The surface this nanobody covers is formed by a helix near the start of the target, another near its end, and the loops beside them, mixing hydrophobic side chains with polar and charged ones. The target is a response regulator from an unclassified Rhodoferax, possibly just one domain of it.

Target sequence: MTLKVLIVDDSELIRASLASLLEPIQSIAVHTAATLAQALESVRRGLATLLILDVHLPDGNAIQSIRTLKQLAPGMQIAMFTNDVNEFNRKKSLGAGADWFFDKSTEFEDLLDVVRKQAALSSTIPT

Starting nanobody: QVQLQESGGGLVQAGGSLRLSCAASGNLSDILALGWYRQAPGKEREFVAAILQSGKQMYADSVKGRFTISRDNAKNTVYLQMNSLKPEDTAVYYCASDDDDYWGQGTQVTVSS

Predicted complex (target, then binder):
């Protein structure tokens, strides 16, 4: 099973950088969105099983849309990936259904580790 | 909030090398990444390379092994060392930050066969 990753960030450099690191991972498909509206459309079209989601997007605060995103794709996992790291945003994101909350400046490698693990889990190995 | 100034472009023969510089100024405390894009005539701009504040480097597949991105934090400058240049590397090279509000004027790189 291919892990479908949707990268949602308004920075073209961040989207391109993450895509360049993720696309070589075996059994992965990478899509991007620059806005919350684009992210919602992509999720509705079934393009994501793992969502990498920035908090601050041009068209709104993504924390307020986590419940809607989970309702559109109930099995989809959400990793918040943001510069706006504080206890309020962390608690609110995780409480709304996010699976992880990562600091862009210090936890970039932790995010990559999650993606690698989820891609490996999507590949069923018969035993 | 951030100002970027590219330099170092020029004309070079295939197989040659160039080093591009991007001097950054302004409020750099919130900048996670600096990097390079390029745009050839009649094509969309494409990602070339980026470097995080941590020093982690990222490259497009088309330049891996030939280009090296680095940064000098004391000078707030990012460098792109371009080796083994090919005619298809001909483009205007733009420096950008992870805040895409600002792009420099670009620097022309022309690789002759």
């Amino acid at each position: 099973m291919t892990l479908k990753v949707l990268i949602v960030d308004d920075s073209e450099l961040i989207r391109a950088s993450l895509a360049s690191l993720l696309e070589p991972i075996q059994s992965i498909a990478v899509h991007t969105a620059a806005t919350l509206a684009q992210a919602l459309e992509s999720v509705r079209r079934g393009l994501a099983t793992l969502l990498i989601l920035d908090v601050h997007l041009p068209d709104g605060n993504a924390i307020q849309s986590i419940r809607t995103l989970k309702q559109l794709a109930p099995g989809m996992q959400i990793a918040m990936f943001t510069n706006d790291v504080n206890e309020f945003n962390r608690k609110k994101s995780l409480g709304a259904g996010a699976d992880w909350f990562f600091d862009k400046s210090t936890e970039f490698e932790d995010l990559l580790d999650v993606v690698r693990k989820q891609a490996a889990l999507s590949s069923t190995i018969p035993t | 909030q951030v100002q970027l100034q590219e330099s170092g472009g020029g004309l070079v023969q295939a197989g040659g090398s160039l080093r591009l510089s991007c001097a950054a100024s302004g409020n750099l405390s919130d900048i996670l990444a600096l990097g390079w894009y390029r745009q050839a005539p009649g094509k969309e701009r494409e990602f070339v390379a980026a470097i995080l504040q941590s020093g982690k480097q990222m490259y497009a597949d088309s330049v891996k092994g030939r280009f090296t991105i680095s940064r000098d934090n004391a000078k707030n400058t990012v460098y792109l060392q371009m080796n083994s240049l090919k005619p298809e590397d001909t483009a205007v090279y733009y420096c950008a930050s992870d805040d895409d509000d600002y792009w420099g004027q670009g620097t022309q790189v022309t690789v002759s066969s």

All structures and binding changes here are computational predictions, and none is confirmed by measurement. Residues are numbered sequentially along each chain, without an antibody numbering scheme.

At the start, the binder's framework residues Y37 and F47 lie against the target helix spanning E12 to L21, and its R45 forms a salt bridge with target E12. CDR3 meets the beginning of that helix, CDR2 reaches across to target F108 and E109, and CDR1 touches target L13, K104 and S105. Each trial makes replacements in the binder and is compared with the template, the best design so far.

Trial 1. What happens with L32D in CDR1 and D99L and D100N in CDR3?

Result: The variant is predicted to bind worse. In the template, L32 rests against target K104 and S105, D99 grazes S11, and D100 hydrogen-bonds to the backbone of E12 despite their like charges. The variant cannot be placed reliably on the target, so its contacts offer no explanation.

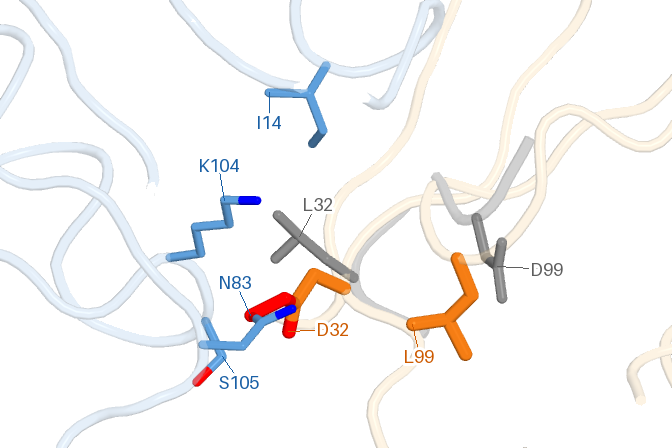
L32D and D99L are shown near target I14, N83, K104 and S105, with old side chains gray, new ones orange and target residues blue. Dashes in these pictures mark polar contacts in a single prediction; the text follows the consensus of the predictions, so the two can differ.

Trial 2. How do L32Y in CDR1 and Y59W in CDR2 fare?

Result: This pair scores below the template, with an uncertain binding position. Y59 only brushes target S20, whereas L32 has a real contact to lose. A tyrosine ring may fit poorly beside target K104 and S105, though the tryptophan could also be responsible.

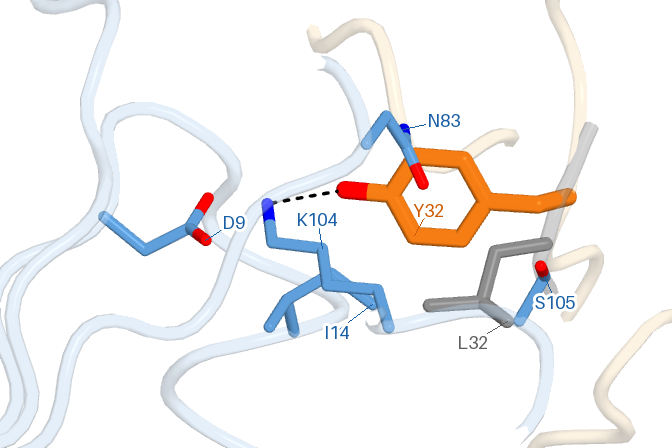
L32Y is shown with target D9, I14, N83, K104 and S105.

Trial 3. What follows from combining L32D with D100G?

Result: A weaker binder is expected, and its placement is unresolved. Aspartate might seem a natural partner for target K104, but it gives up leucine's nonpolar surface and is costly to bury. Glycine also removes the side chain beside target E12, so either replacement may matter.

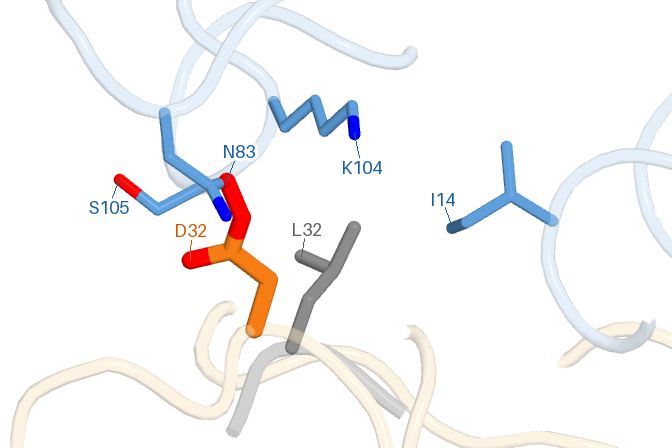
L32D is shown with target I14, N83, K104 and S105.

Trial 4. What do the amide side chains of L32Q, K56N and D100Q bring?

Result: The design ranks lower. In the template, CDR2 residue K56 lies against target L21 and forms a salt bridge with E109, which neutral asparagine cannot do. Without a dependable model of the new complex, that change cannot be separated from the other two. The starting design remains the template.

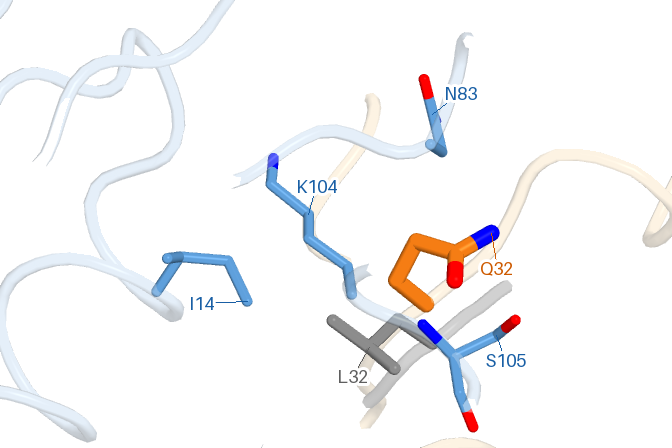
L32Q is shown with target I14, N83, K104 and S105.

Trial 5. How does the binder respond to L34V in CDR1 and K56F in CDR2?

Result: It is predicted to bind better. Position 34 only skims target L13, before and after. Position 56 trades its L21 contact and salt bridge for packing against target F108 and E109. An aromatic ring beside F108 plausibly buries enough nonpolar surface to outweigh the lost charge pair, although K56F is not tested alone. Both replacements enter the template.

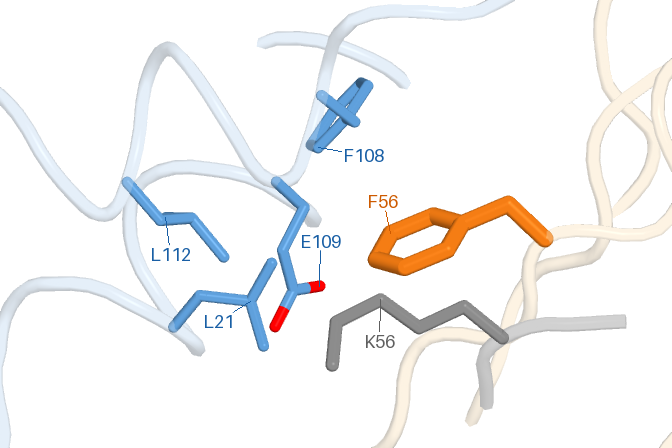
K56F is shown with target L21, F108, E109 and L112.

Trial 6. What is the effect of A33L and G35M in CDR1, with S54L in CDR2?

Result: The variant scores far below the template and has no trustworthy placement. All three original residues are small and make only glancing contact: A33 with target L13 and I14, G35 with L13, and S54 with S105. At least one may lack room for its larger replacement, but this trial cannot say which.

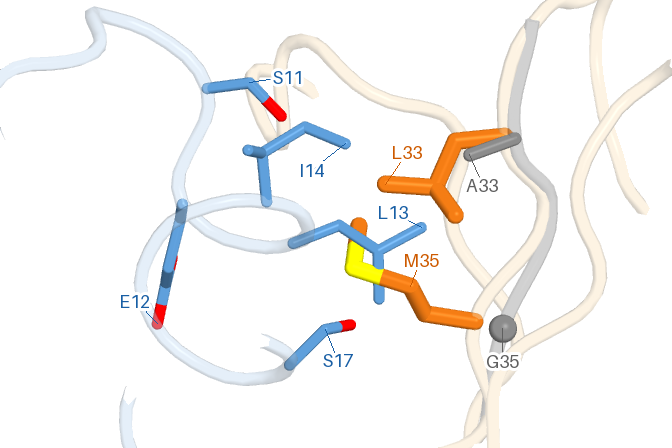
A33L and G35M are shown near target S11, E12, L13, I14 and S17, with the variant laid onto the template's pose.

Trial 7. Where do L32R, G35P and L52W leave the design?

Result: It is expected to be a much weaker binder. Arginine brings positive charge toward target K104, proline constrains the backbone where glycine was, and tryptophan enlarges a CDR2 residue already touching target F108. Each is a possible cause, but the modelled complex is too uncertain to decide.

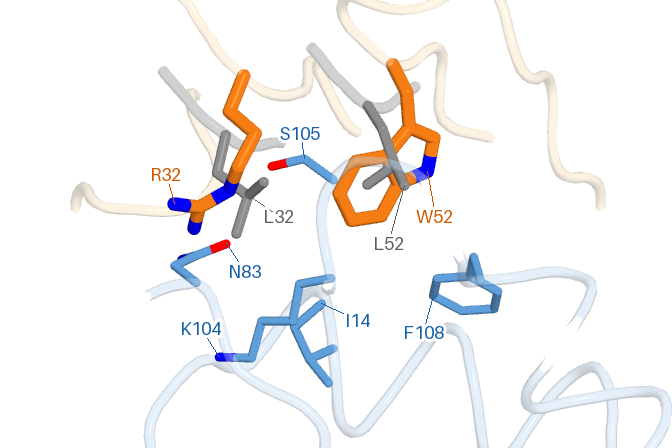
L32R and L52W are shown with target I14, N83, K104, S105 and F108.

Trial 8. How do L32I and G35S in CDR1 combine with S97R in CDR3?

Result: They rank far lower, with no settled binding position. G35 and S97 both sit just within reach of target L13, and a long, charged arginine may suit that hydrophobic neighbor poorly. Glycine may also matter at 35, since every variant replacing it falls sharply, though always with other changes.

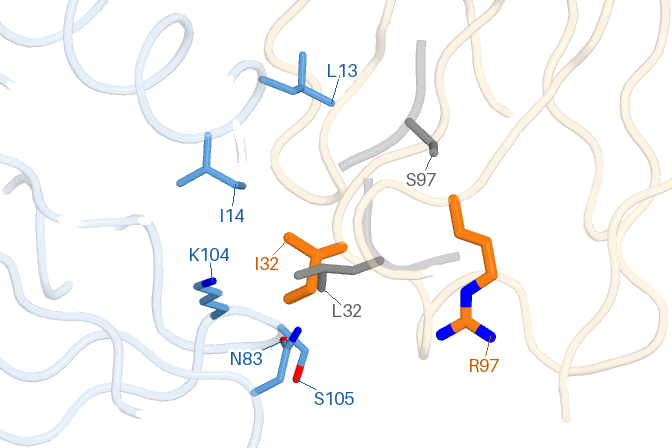
L32I and S97R are shown with target L13, I14, N83, K104 and S105.

Trial 9. What comes of A33L in CDR1, with L52S and S54N in CDR2?

Result: This design is predicted to bind far better. Where alanine made only slight contact, L33 nestles against target L13, I14 and F108, linking hydrophobic residues from both helices. The smaller S52 still touches F108, and N54 meets target T106 and hydrogen-bonds to its backbone. Binder Q53 gains contact with S105, while binder A50 loses L13.

Filling a hydrophobic space and adding a hydrogen bond probably both help. A33L also appears in trial 6, so its accompanying replacements evidently matter; here, shrinking residue 52 may make room for it. All three replacements join the template.

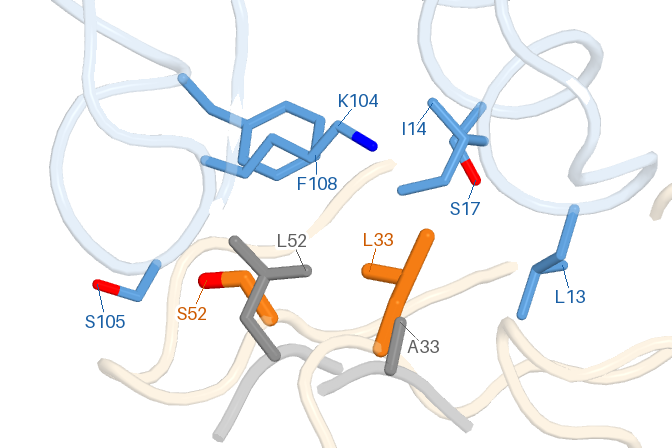
A33L and L52S are shown with target L13, I14, S17, K104, S105 and F108.

Trial 10. What happens when L32I is paired with M58W in CDR2?

Result: The pair scores far below the template. I32 keeps target K104 and S105 and adds N83. W58 keeps methionine's contacts with target S17, L21 and F108 and adds a hydrogen bond to the S17 backbone. Binder S52, however, loses F108. The contacts hardly explain so large a drop, though a rigid ring may fit less well than flexible methionine.

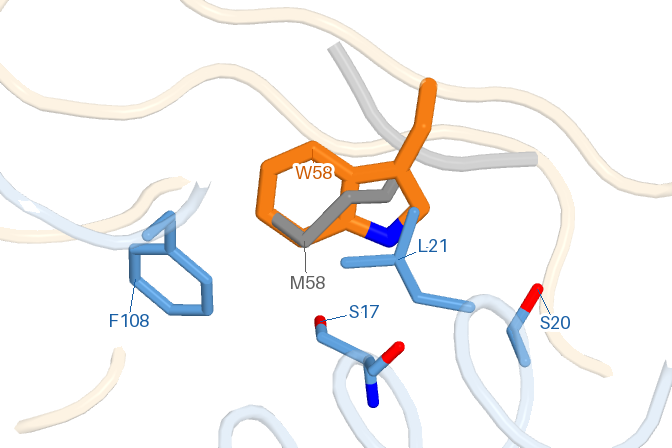
M58W is shown with target S17, S20, L21 and F108.

Trial 11. How does the design do with Q53Y, Y59R and S97T?

Result: Binding is predicted to be worse. Y53 only grazes target S105, which glutamine rests against, and neighboring binder N54 loses its packing with T106. Positions 59 and 97 stay marginal, while binder L32 gains target N83. A looser fit of CDR2 against the target loop is a reasonable inference.

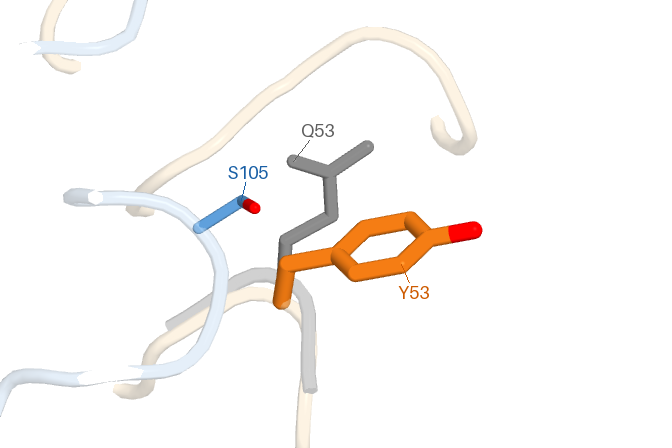
Q53Y is shown with target S105.

Trial 12. What do S52R, N54H and M58V, all in CDR2, do together?

Result: A much weaker binder is expected. R52 still touches target F108, but H54 has no steady contact, forfeiting the T106 hydrogen bond. The shorter V58 keeps S17 and L21 but no longer reaches F108. Binder L33 also loses F108, F47 loses S17, and Q53 loses S105, suggesting that the disturbance spreads across the interface.

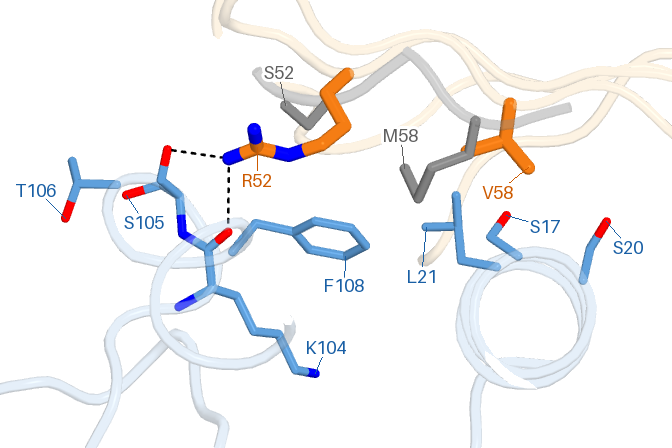
M58V and S52R are shown with target S17, S20, L21, K104, S105, T106 and F108.

Trial 13. What is the outcome of Q53N in CDR2, with D98E and D100S in CDR3?

Result: The variant ranks lower. E98 preserves the backbone hydrogen bond to target S11 and the contact with I14. The shortened N53 only brushes S105. S100 removes the like charge beside target E12, but also the hydrogen bond to its backbone, so the lost contacts may outweigh any relief from repulsion.

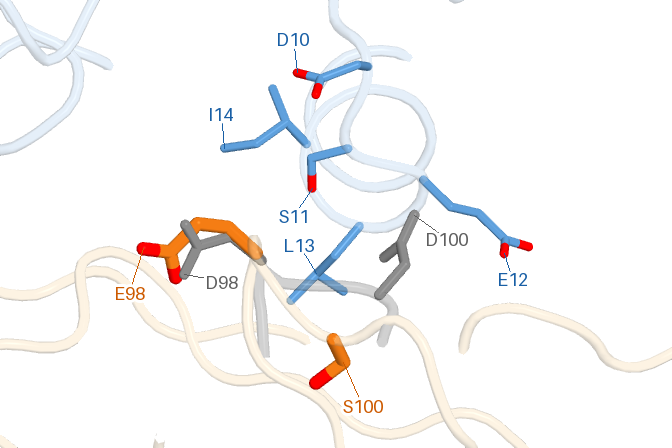
D98E and D100S are shown with target D10, S11, E12, L13 and I14.

Trial 14. How do L32F, L33K and S97F affect the design?

Result: It is predicted to bind far worse, and its position on the target is uncertain. Lysine would put a charge where L33 lies among target L13, I14 and F108, a likely penalty. The new rings at 32 and 97 could also crowd the interface.

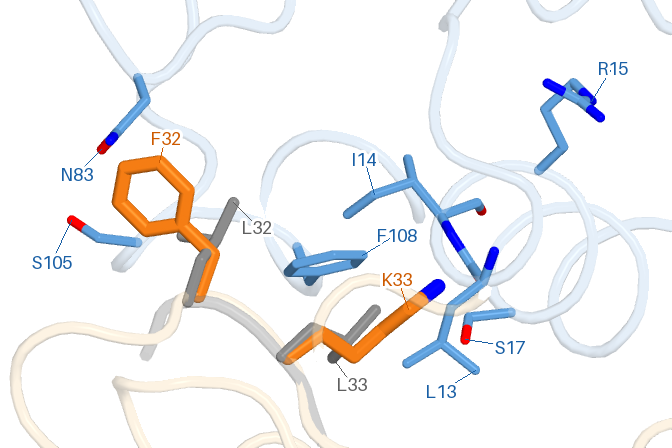
L32F and L33K are shown near target L13, I14, R15, S17, N83, S105 and F108, with the variant laid onto the template's pose.

Trial 15. What about L33I together with D98H?

Result: The variant scores about level with the template, which is retained. I33 keeps target L13 and I14 but loses F108, while binder L32 gains N83. H98 maintains the I14 contact and the hydrogen bond to S11. That bond uses the binder's backbone, which may explain why different side chains preserve it.

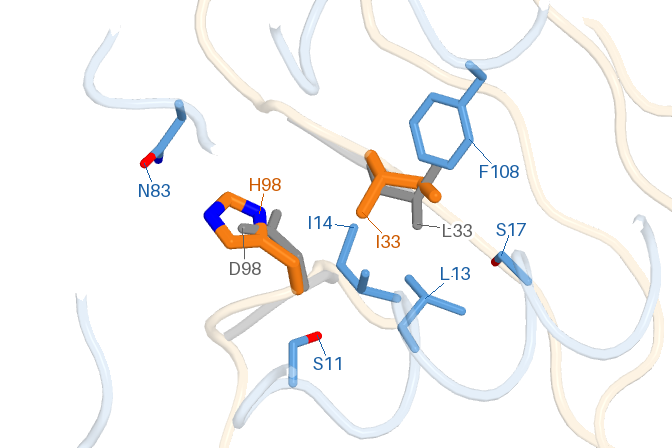
L33I and D98H are shown with target S11, L13, I14, S17, N83 and F108.

Trial 16. How do N54Y and M58H in CDR2 compare with the template?

Result: They rank far lower and yield no reliable placement. Tyrosine replaces the small amide bonded to target T106, and polar histidine replaces the methionine lying against S17, L21 and F108. Either could spoil the fit, and other variants altering these residues in this template also fall sharply.

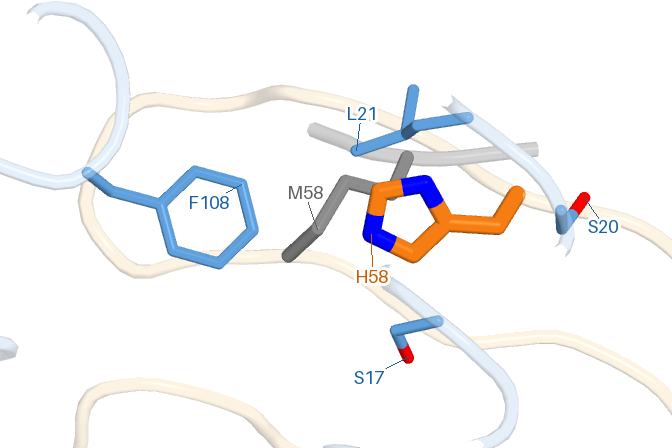
M58H is shown with target S17, S20, L21 and F108.

Trial 17. What results from S52N and Q53S in CDR2?

Result: The design is expected to be a weaker binder. N52 gains a hydrogen bond to the backbone of target S105 but gives up F108, and S53 only skims S105. Binder L33 loses F108 too, and N54 loses its hydrogen bond to T106. The new bond apparently fails to repay these losses.

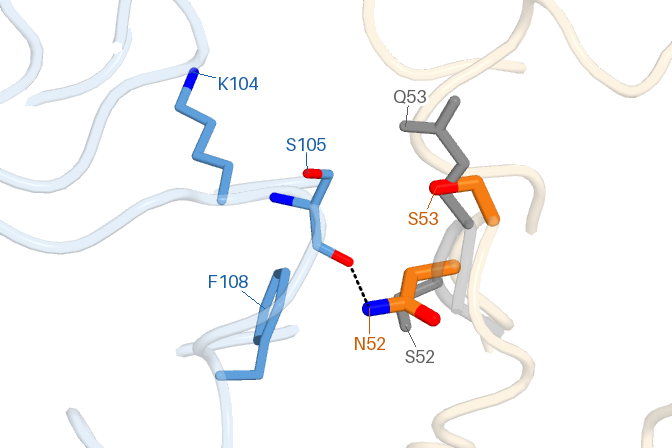
S52N and Q53S are shown with target K104, S105 and F108.

The best design overall comes from trial 9 and carries A33L, L34V, L52S, S54N and K56F. It ranks far higher than the start, and its interface is modelled with confidence.

Final nanobody: QVQLQESGGGLVQAGGSLRLSCAASGNLSDILLVGWYRQAPGKEREFVAAISQNGFQMYADSVKGRFTISRDNAKNTVYLQMNSLKPEDTAVYYCASDDDDYWGQGTQVTVSS

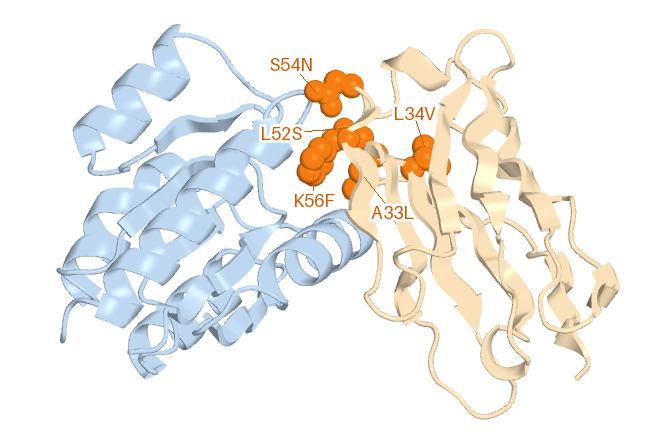
The final complex is shown with the target pale blue, the binder pale orange, and side chains that differ from the start as orange spheres.

The predictions favor a binder that covers the target's hydrophobic L13, I14, L21 and F108 with well-fitted nonpolar side chains. That means leucine or isoleucine at binder position 33, phenylalanine at 56 and flexible methionine at 58, alongside framework Y37 and F47 on the first helix.

Around this patch, they favor a small serine at 52, glutamine at 53 against target S105, and asparagine at 54 bonded to the backbone of T106. Leucine at 32, beside target K104 and S105, and aspartate at 100, bonded to the backbone of E12, are worth keeping, as every variant replacing either ranks lower. Position 98 appears more tolerant.

The predictions disfavor charge at 33, replacing G35, large side chains at 52, 54 and 97, and trading existing packing for an extra hydrogen bond. Because every trial combines replacements, these preferences for individual positions remain inferences.